# A helical minibinder against a fungal cupin domain

The starting design is an 85-residue helical minibinder that sits on a cupin type-2 domain-containing protein from leotiomyceta, mainly through its fourth helix.

Target: MSTLQPPRHPDTNLVITGHNTNGTTTILSKTQPESHPVGDGTHINPLFSSSTFPADISQTIISPPDLDDGNKGSFFTTYDIPPSYTGPQHRSVTIDHVIVTKGRVVLTLGDGARVELKEGDTVVQRGTMHAWSNESGEWARLVSVLMPARPISIGSGEELGAVWPF

Starting design: MTEEEIRKKGIRYLRRLKFYFLRYKRHKDEKAKEEAFKVLEEMKEDFKDHDKLMELINKAEESLKNGGGLMFIYLMAFYMVLMKV

Folding the sequences together gives this model.
């Protein structure tokens, strides 16, 4: 039996703009950031993050992106999901703005509701229990920006915090 | 270790690591960061013969040294690999 997979889509290009010390506009960088294998078959490509909200846009040195900045300001990333992959159910206390830029995915919520999404579709993930899956034979790509959210309170007064599968 | 023992031990490590890591991130508890490193060292000893798990332990350790920015991702991946043992 063959286990060959199609290749991942080419990594994205990233342009970061800013200002020179005299206040004129500039291109701070033009790069093609390399995605990293996570170890479970997926790949992550952290593009940019800001540790505060509002963001500090005065910096000219670009720090490596930090996922924890999604709990403080924002975290901007792509996420590549291989064919026939089912991700784990989890919840983060964030608001996630997601675009499917390649292929198709399935978003499964904690109650089992399924949403099939294709290239060009968008999602605003507001701190719900969810899993991302790719049931197709091609690589899929999500582009997302994560920002901090306040946990919701339910009728008992309990706040819904982050949930890990362990 | 048997496959069941690997999974059970791995889950216990993940829960300990999660506890210390979240205290570090939520409360800036530097002692919790040190305890998280100790858990990672224990994991290295117990999983030294399991290449994929060791790779993820090393990635998690490197992330923690740099502030833990990708910790969640690597611990989730460790869980996913662990469940397939």
């Amino acid at each position: 039996m063959s286990t060959l997979q199609p290749p991942r889509h080419p990594d994205t290009n990233l342009v970061i703009t800013g200002h020179n010390t005299n206040g004129t506009t500039t291109i701070l960088s033009k790069t093609q950031p390399e995605s990293h294998p996570v170890g479970d078959g997926t790949h992550i490509n952290p593009l940019f993050s800001s540790s505060t909200f509002p963001a500090d846009i005065s910096q000219t040195i670009i720090s490596p992106p930090d996922l924890d900045d999604g709990n403080k300001g924002s975290f901007f990333t792509t996420y590549d999901i291989p064919p026939s992959y089912t991700g784990p159910q989890h919840r983060s206390v964030t608001i996630d703005h997601v675009i499917v830029t390649k292929g198709r995915v399935v978003l499964t919520l904690g109650d089992g509701a399924r949403v099939e999404l294709k290239e060009g579709d968008t999602v605003v993930q507001r701190g719900t229990m969810h899993a991302w899956s790719n049931e197709s034979g091609e690589w899929a790509r999500l582009v997302s920006v994560l920002m901090p959210a306040r946990p919701i309170s339910i009728g008992s007064g309990e706040e819904l915090g982050a949930v890990w599968p362990f | 270790m048997t496959e069941e023992e690997i999974r059970k031990k791995g889950i216990r490590y993940l829960r300990r690591l999660k506890f210390y890591f979240l205290r570090y991130k939520r409360h800036k508890d530097e002692k919790a960061k040190e305890e998280a490193f100790k858990v990672l060292e224990e994991m290295k000893e117990d999983f030294k013969d399991h290449d994929k798990l060791m790779e993820l332990i090393n990635k998690a350790e490197e992330s923690l040294k740099n502030g833990g920015g990708l910790m969640f991702i690597y611990l989730m991946a460790f869980y996913m690999v662990l469940m397939k043992v």

On helix 4, binder F72, L75, M76 and Y79 cover target H90 and the C-terminal W164, P165 and F166, while binder I73, A77 and M80 reach a neighbouring surface that includes target V38, D40, I44 and P88. Helix 1 adds contacts with target W164 and F166, and binder K25 forms a salt bridge with target D68.

All structures and outcomes here are computed, and none has been tested experimentally. Each design is compared with the template, the best design up to that point, and replacements always refer to the binder.

## Helices 1 and 4 at the target's C-terminus

The first design is L14S+L56F. Binder L14 rests on target F166, and L56 grazes target V38 and G39. The predicted loss is large. F56 meets target P37 and G39, but S14 has no steady contact, the pose shifts, and binder K18 loses its hydrogen bond to the target F166 backbone. Serine may be too small to cover the aromatic ring.

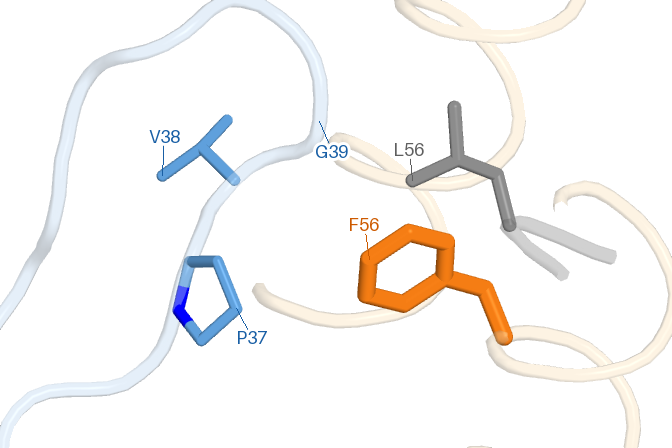
L56F beside target P37, V38 and G39, with the old side chain gray, the new one orange and target residues blue. Dashes in these pictures mark polar contacts in a single prediction; the discussion ignores those that don't recur across predictions.

In L14Q+K59Y+I73L+L75I, the old residues touch target F166 (L14), the P37 backbone (K59), V38, I44 and L67 (I73), and W164 and F166 (L75). The design is predicted to diminish binding. Y59 lies against target P37 and L73 loses target L67. The pose shifts, and binder Q14, I75 and K18 all leave the target's C-terminal aromatics, a plausible cause.

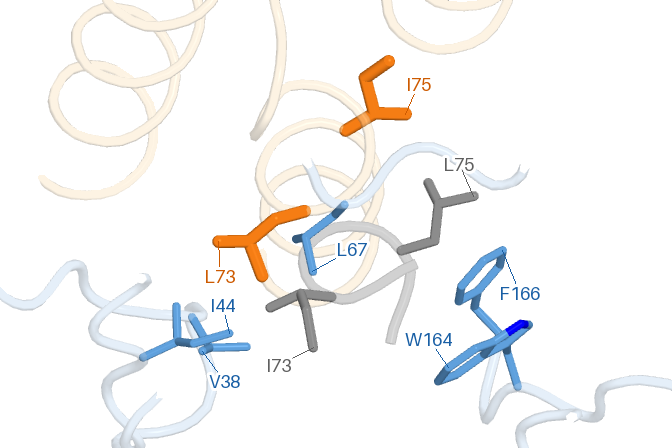
I73L and L75I with target V38, I44, L67, W164 and F166.

K18L+F72L replaces a lysine that contacts target W164 and F166, hydrogen bonding to the latter's backbone, and a phenylalanine lying against target H90 and W164. The modelled interaction gets stronger, and this becomes the template. L18 keeps both aromatic contacts without the hydrogen bond, and L72 keeps only W164. Binder M76 now reaches target W164 and binder Y74 reaches target V38, so the smaller residue at 72 may let helix 4 settle better.

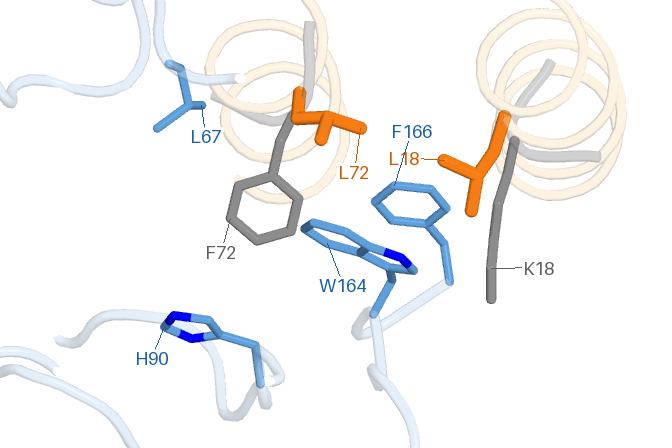
K18L and F72L with target L67, H90, W164 and F166.

Next comes L56R+L72M+M76F, at positions touching target G39 (L56), W164 (L72), and P88, H90, W164 and P165 (M76). It is predicted to be strongly deleterious. The new residues keep those partners, but binder K59, Y74 and A77 lose contacts with target P37, V38 and D40, respectively. A rigid ring at 76 may fit less well than flexible methionine.

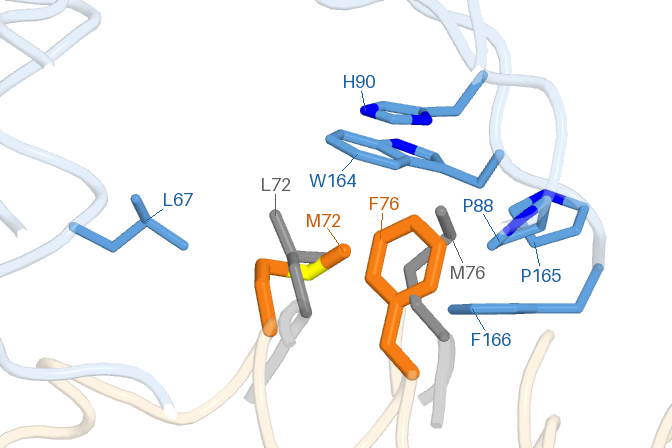
M76F and L72M with target L67, P88, H90, W164, P165 and F166.

## The loop before helix 4 and the flanking helices

L14R+K52H+K59T+G69S alters L14 on target F166, K52 with no steady partner, and K59 and G69, which hydrogen bond to the backbones of target P37 and L67. Predicted binding falls sharply. H52 bonds to the target G39 backbone, S69 adds contacts with target D66 and D68, and R14 stays on target F166. However, T59 has no steady contact and binder L18 loses target W164 and F166, which the new polar contacts apparently cannot offset.

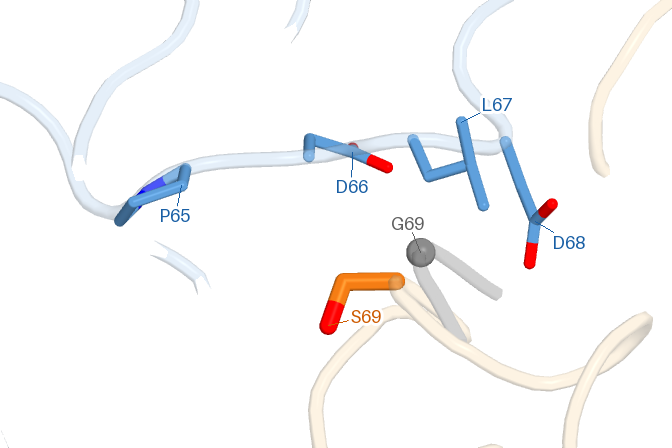
G69S beside target P65, D66, L67 and D68.

## The surface around target F166

In L75R+V81A, L75 lies against target F166 and V81 only brushes target G39 and D40. The result is a large predicted loss, and the binder has no reliable placement. A charged group in this hydrophobic contact is the likelier cause.

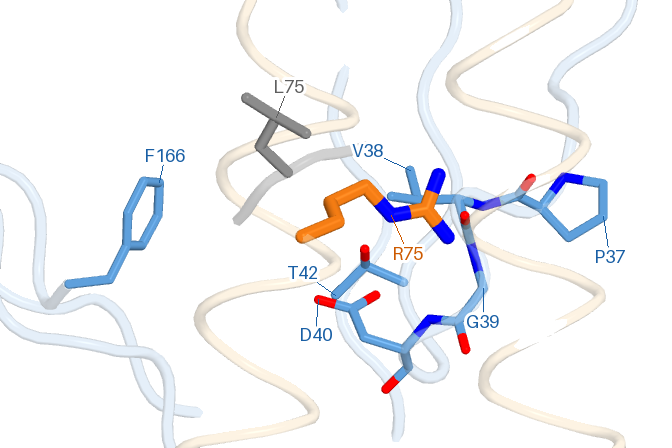
L75R, laid onto the template's pose, with target P37, V38, G39, D40, T42 and F166.

L14M+K52D+L75I exchanges two leucines on target F166 and a lysine without a steady partner. The modelled interaction gets much weaker. M14 and I75 still touch target F166, D52 makes no lasting contact, and binder R26 reaches target D68. These contacts do not explain the loss.

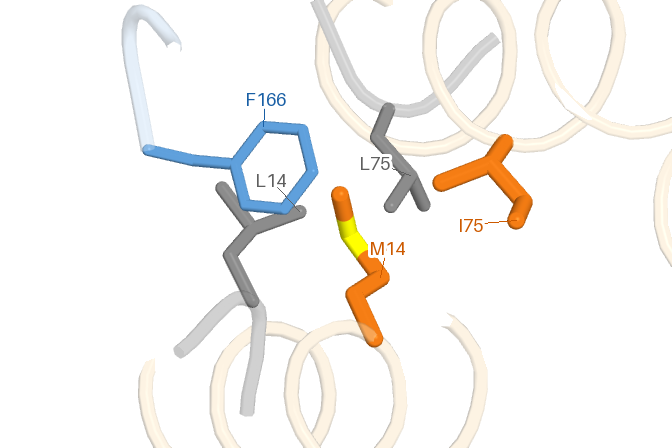
L14M and L75I beside target F166.

All three positions in L18V+L75F+Y79V touch target F166, with L18 also on W164 and binder Y79 also on P165. The design is predicted to diminish binding greatly. V18 no longer reaches target W164, while F75 and V79 keep their partners. The short valines probably cover less of this surface.

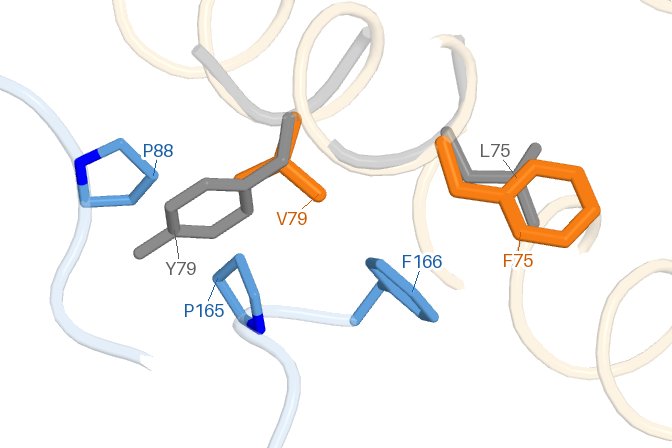
Y79V and L75F with target P88, P165 and F166.

## The surface around target W164

L14M+L18M+L72P+M76Q replaces residues on target F166 (L14, L18), W164 (L18, L72, M76), and P88, H90 and P165 (M76). The predicted loss is severe, with no dependable binding mode. Proline may distort the start of helix 4, and glutamine brings a polar amide to a largely nonpolar contact.

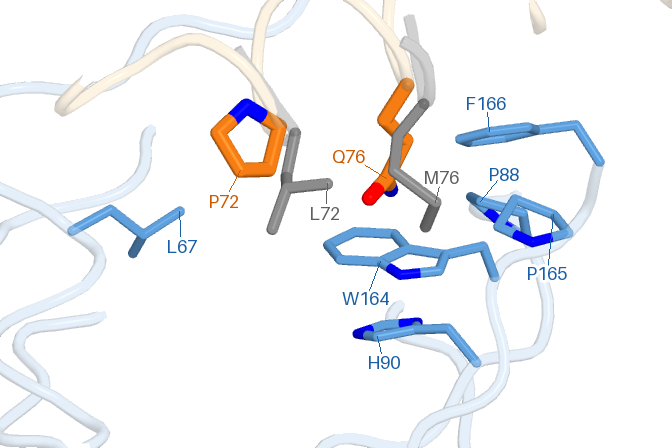
M76Q and L72P with target L67, P88, H90, W164, P165 and F166.

In L18E+L72D+Y74F, both leucines touch target W164, L18 also touches F166, and Y74 lies on target V38. This combination is predicted to be highly deleterious, and its position on the target is uncertain. Two carboxylates probably suit the aromatic surface poorly, especially near the target's acidic loop.

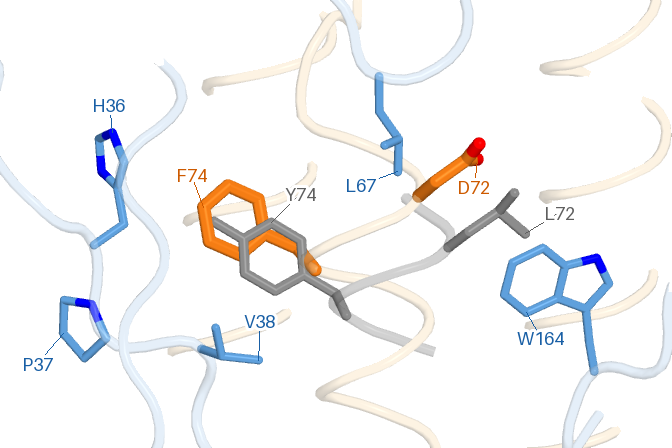
Y74F and L72D with target H36, P37, V38, L67 and W164.

## Helix 4 between target V38 and F166

L14A+K52R+A77S+Y79I changes L14 on target F166, the unengaged K52, A77 on target V38 and D40, and binder Y79 on target P165 and F166. Modelled binding weakens greatly, leaving no trustworthy complex. Smaller side chains at 14 and 79 may strip cover from target F166.

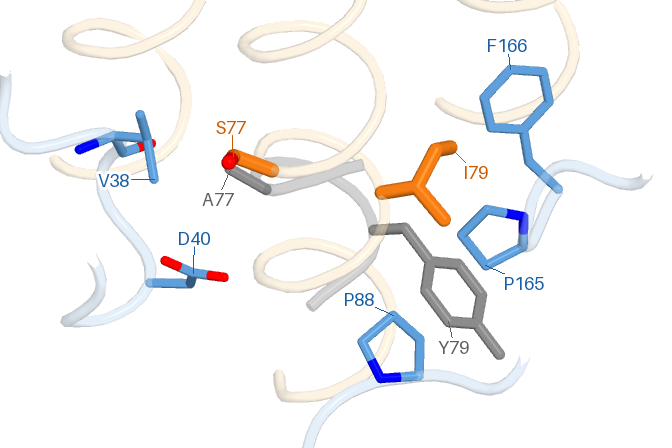
A77S and Y79I with target V38, D40, P88, P165 and F166.

Y74T+Y79L removes two tyrosines, the first on target V38 and the second on target P165 and F166. A large predicted loss follows, without a well-defined pose. Leucine may be a poor substitute for a ring against proline and phenylalanine, though threonine, which favors helices less, could also contribute.

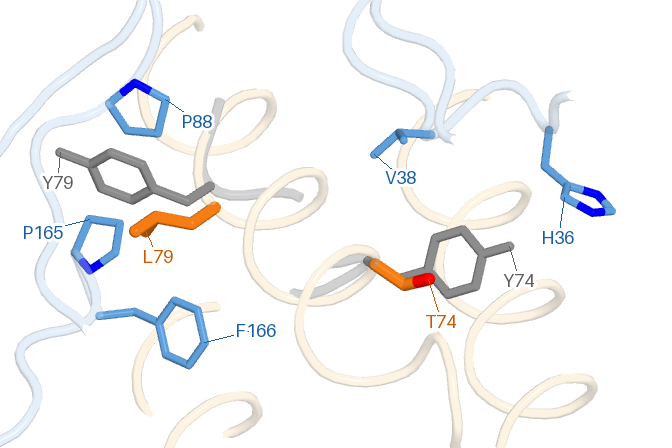
Y79L and Y74T with target H36, V38, P88, P165 and F166.

In R15D+L72F+I73K, R15 touches target F166, L72 touches target W164, and I73 contacts target V38, I44 and L67. The modelled interaction becomes far weaker. D15 loses its contact, and F72, the starting residue, stays on target W164. K73 meets the target's I44 and Y79 but not V38 or L67, and binder M80 loses target G87. Placing a charge among these nonpolar residues is probably costly.

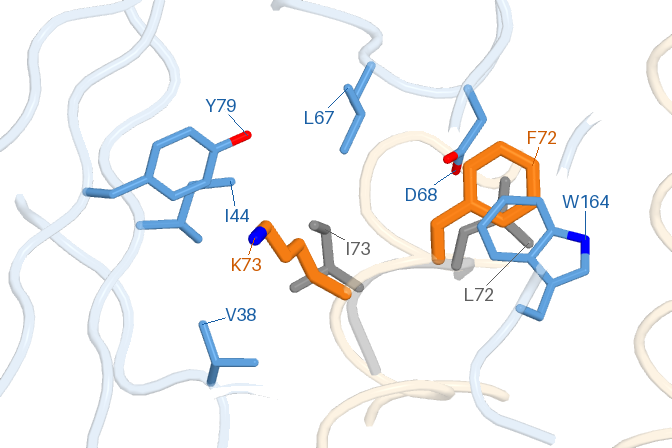
I73K and L72F with target V38, I44, L67, D68, Y79 and W164.

## Helices 1, 3 and 4 along the edges of the site

L14F+K52G changes the leucine on target F166 and a lysine with no persistent contact. It is predicted to diminish binding sharply, and no reliable pose emerges. Phenylalanine may crowd position 14, or glycine may destabilize helix 3.

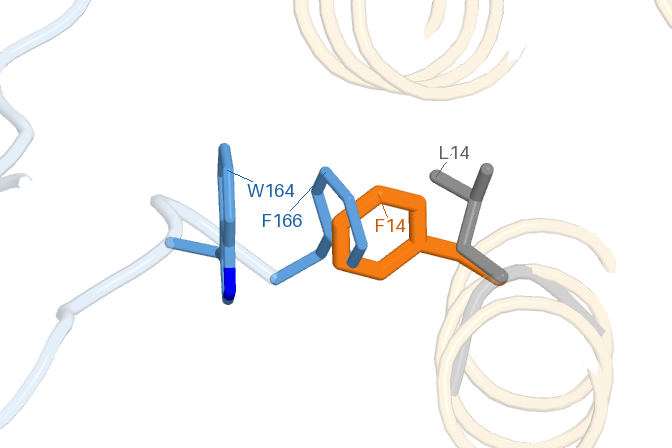
L14F, laid onto the template's pose, with target W164 and F166.

L18K+K59L+Y74L+A77G acts on contacts with target W164 and F166 (L18), the P37 backbone (K59), V38 (Y74), and V38 and D40 (A77). It is predicted to boost binding and becomes the template. The restored K18 touches both aromatics and again hydrogen bonds to the target F166 backbone. L74 stays on target V38, while L59 and G77 only graze their old partners. Binder F21 and G69 gain contacts with target D68 and binder L70 with target L67, although binder I73 loses that leucine. Smaller residues at 74 and 77 may let the helix sit closer, but no single replacement can be credited.

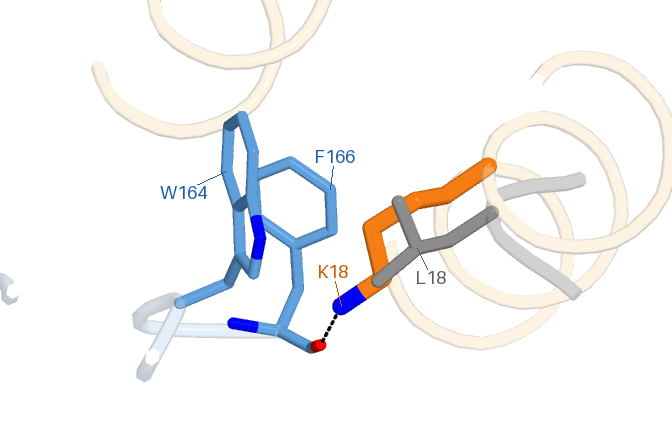
L18K beside target W164 and F166.

## The two ends of helix 4

K18R+L70F+Y79V+M80F replaces K18 on target W164 and F166, L70 on target H36, L67 and the D68 region, binder Y79 on target P165 and F166, and M80 on target D40, Y85, G87 and P88. The design is predicted to be strongly deleterious and cannot be placed with confidence. Bulky rings at 70 and 80 may fit poorly while valine removes the ring at 79.

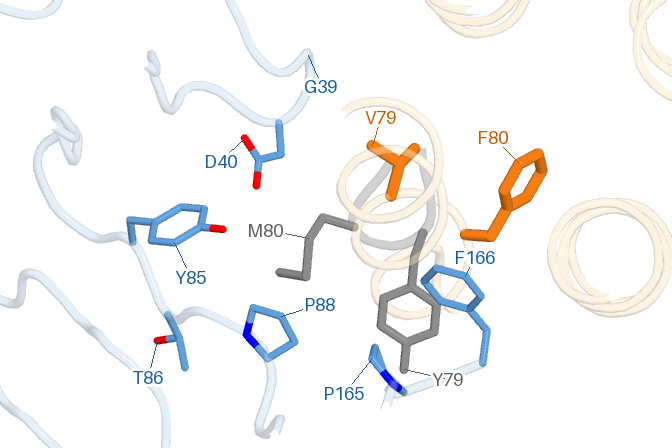
M80F and Y79V, laid onto the template's pose, with target G39, D40, Y85, T86, P88, P165 and F166.

In G69R+L70I+L72M, all three old residues make backbone hydrogen bonds with target D68. G69 also bonds to target L67, L70 touches target H36 and L67, and L72 touches target D68 and W164. The outcome is a predicted gain, and the replacements are kept. R69 retains the L67 bond and lies along target P64, P65 and D66. I70 keeps target H36 and L67, and only M72 retains its D68 bond. M72 also extends to target F166, and binder I73 reaches target Y79. The longer side chains at 69 and 72 probably widen the interface. L72M also appeared in a much weaker predicted design, so its value may depend on the accompanying replacements.

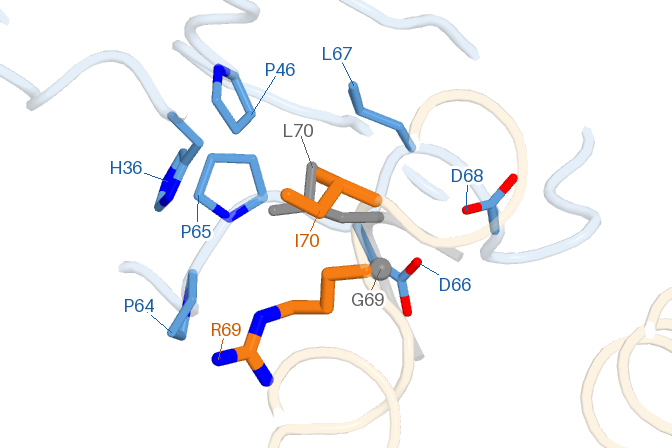
L70I and G69R with target H36, P46, P64, P65, D66, L67 and D68.

## The interface as a whole

This last design is the best overall. It differs from the start by K59L+G69R+L70I+F72M+Y74L+A77G, its modelled interface is confident, and it is predicted to bind far more strongly.

Final design: MTEEEIRKKGIRYLRRLKFYFLRYKRHKDEKAKEEAFKVLEEMKEDFKDHDKLMELINLAEESLKNGGRIMMILLMGFYMVLMKV

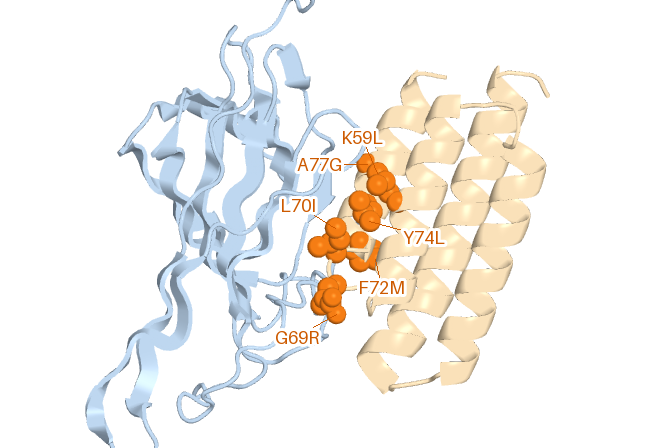
The whole final complex, with the target pale blue, the binder pale orange and side chains that differ from the start as orange spheres.

Because replacements always came in groups, preferences at single positions are inferences. The predictions favor hydrophobic cover of target W164, P165 and F166, with binder leucines at 14 and 75, methionine at 76 and tyrosine at 79. Every design altering one of these has weaker predicted binding. Position 72 appears to suit leucine or methionine, and 18 accepts leucine or a lysine that can also bond to the target F166 backbone.

Alongside this patch, the predictions favor binder I73 and L74 on target V38, a very small residue at 77, and M80 against target Y85, G87 and P88. The target loop from P64 to D68 accommodates backbone hydrogen bonds from the start of helix 4, an arginine at binder 69, and a salt bridge from binder K25 to target D66.

The predictions argue against charges at binder 72, 73 and 75, proline at 72, shortened side chains at 14 and 79, and phenylalanine at 76 or 80. They also disfavor gaining peripheral polar contacts at the expense of cover on target W164 and F166.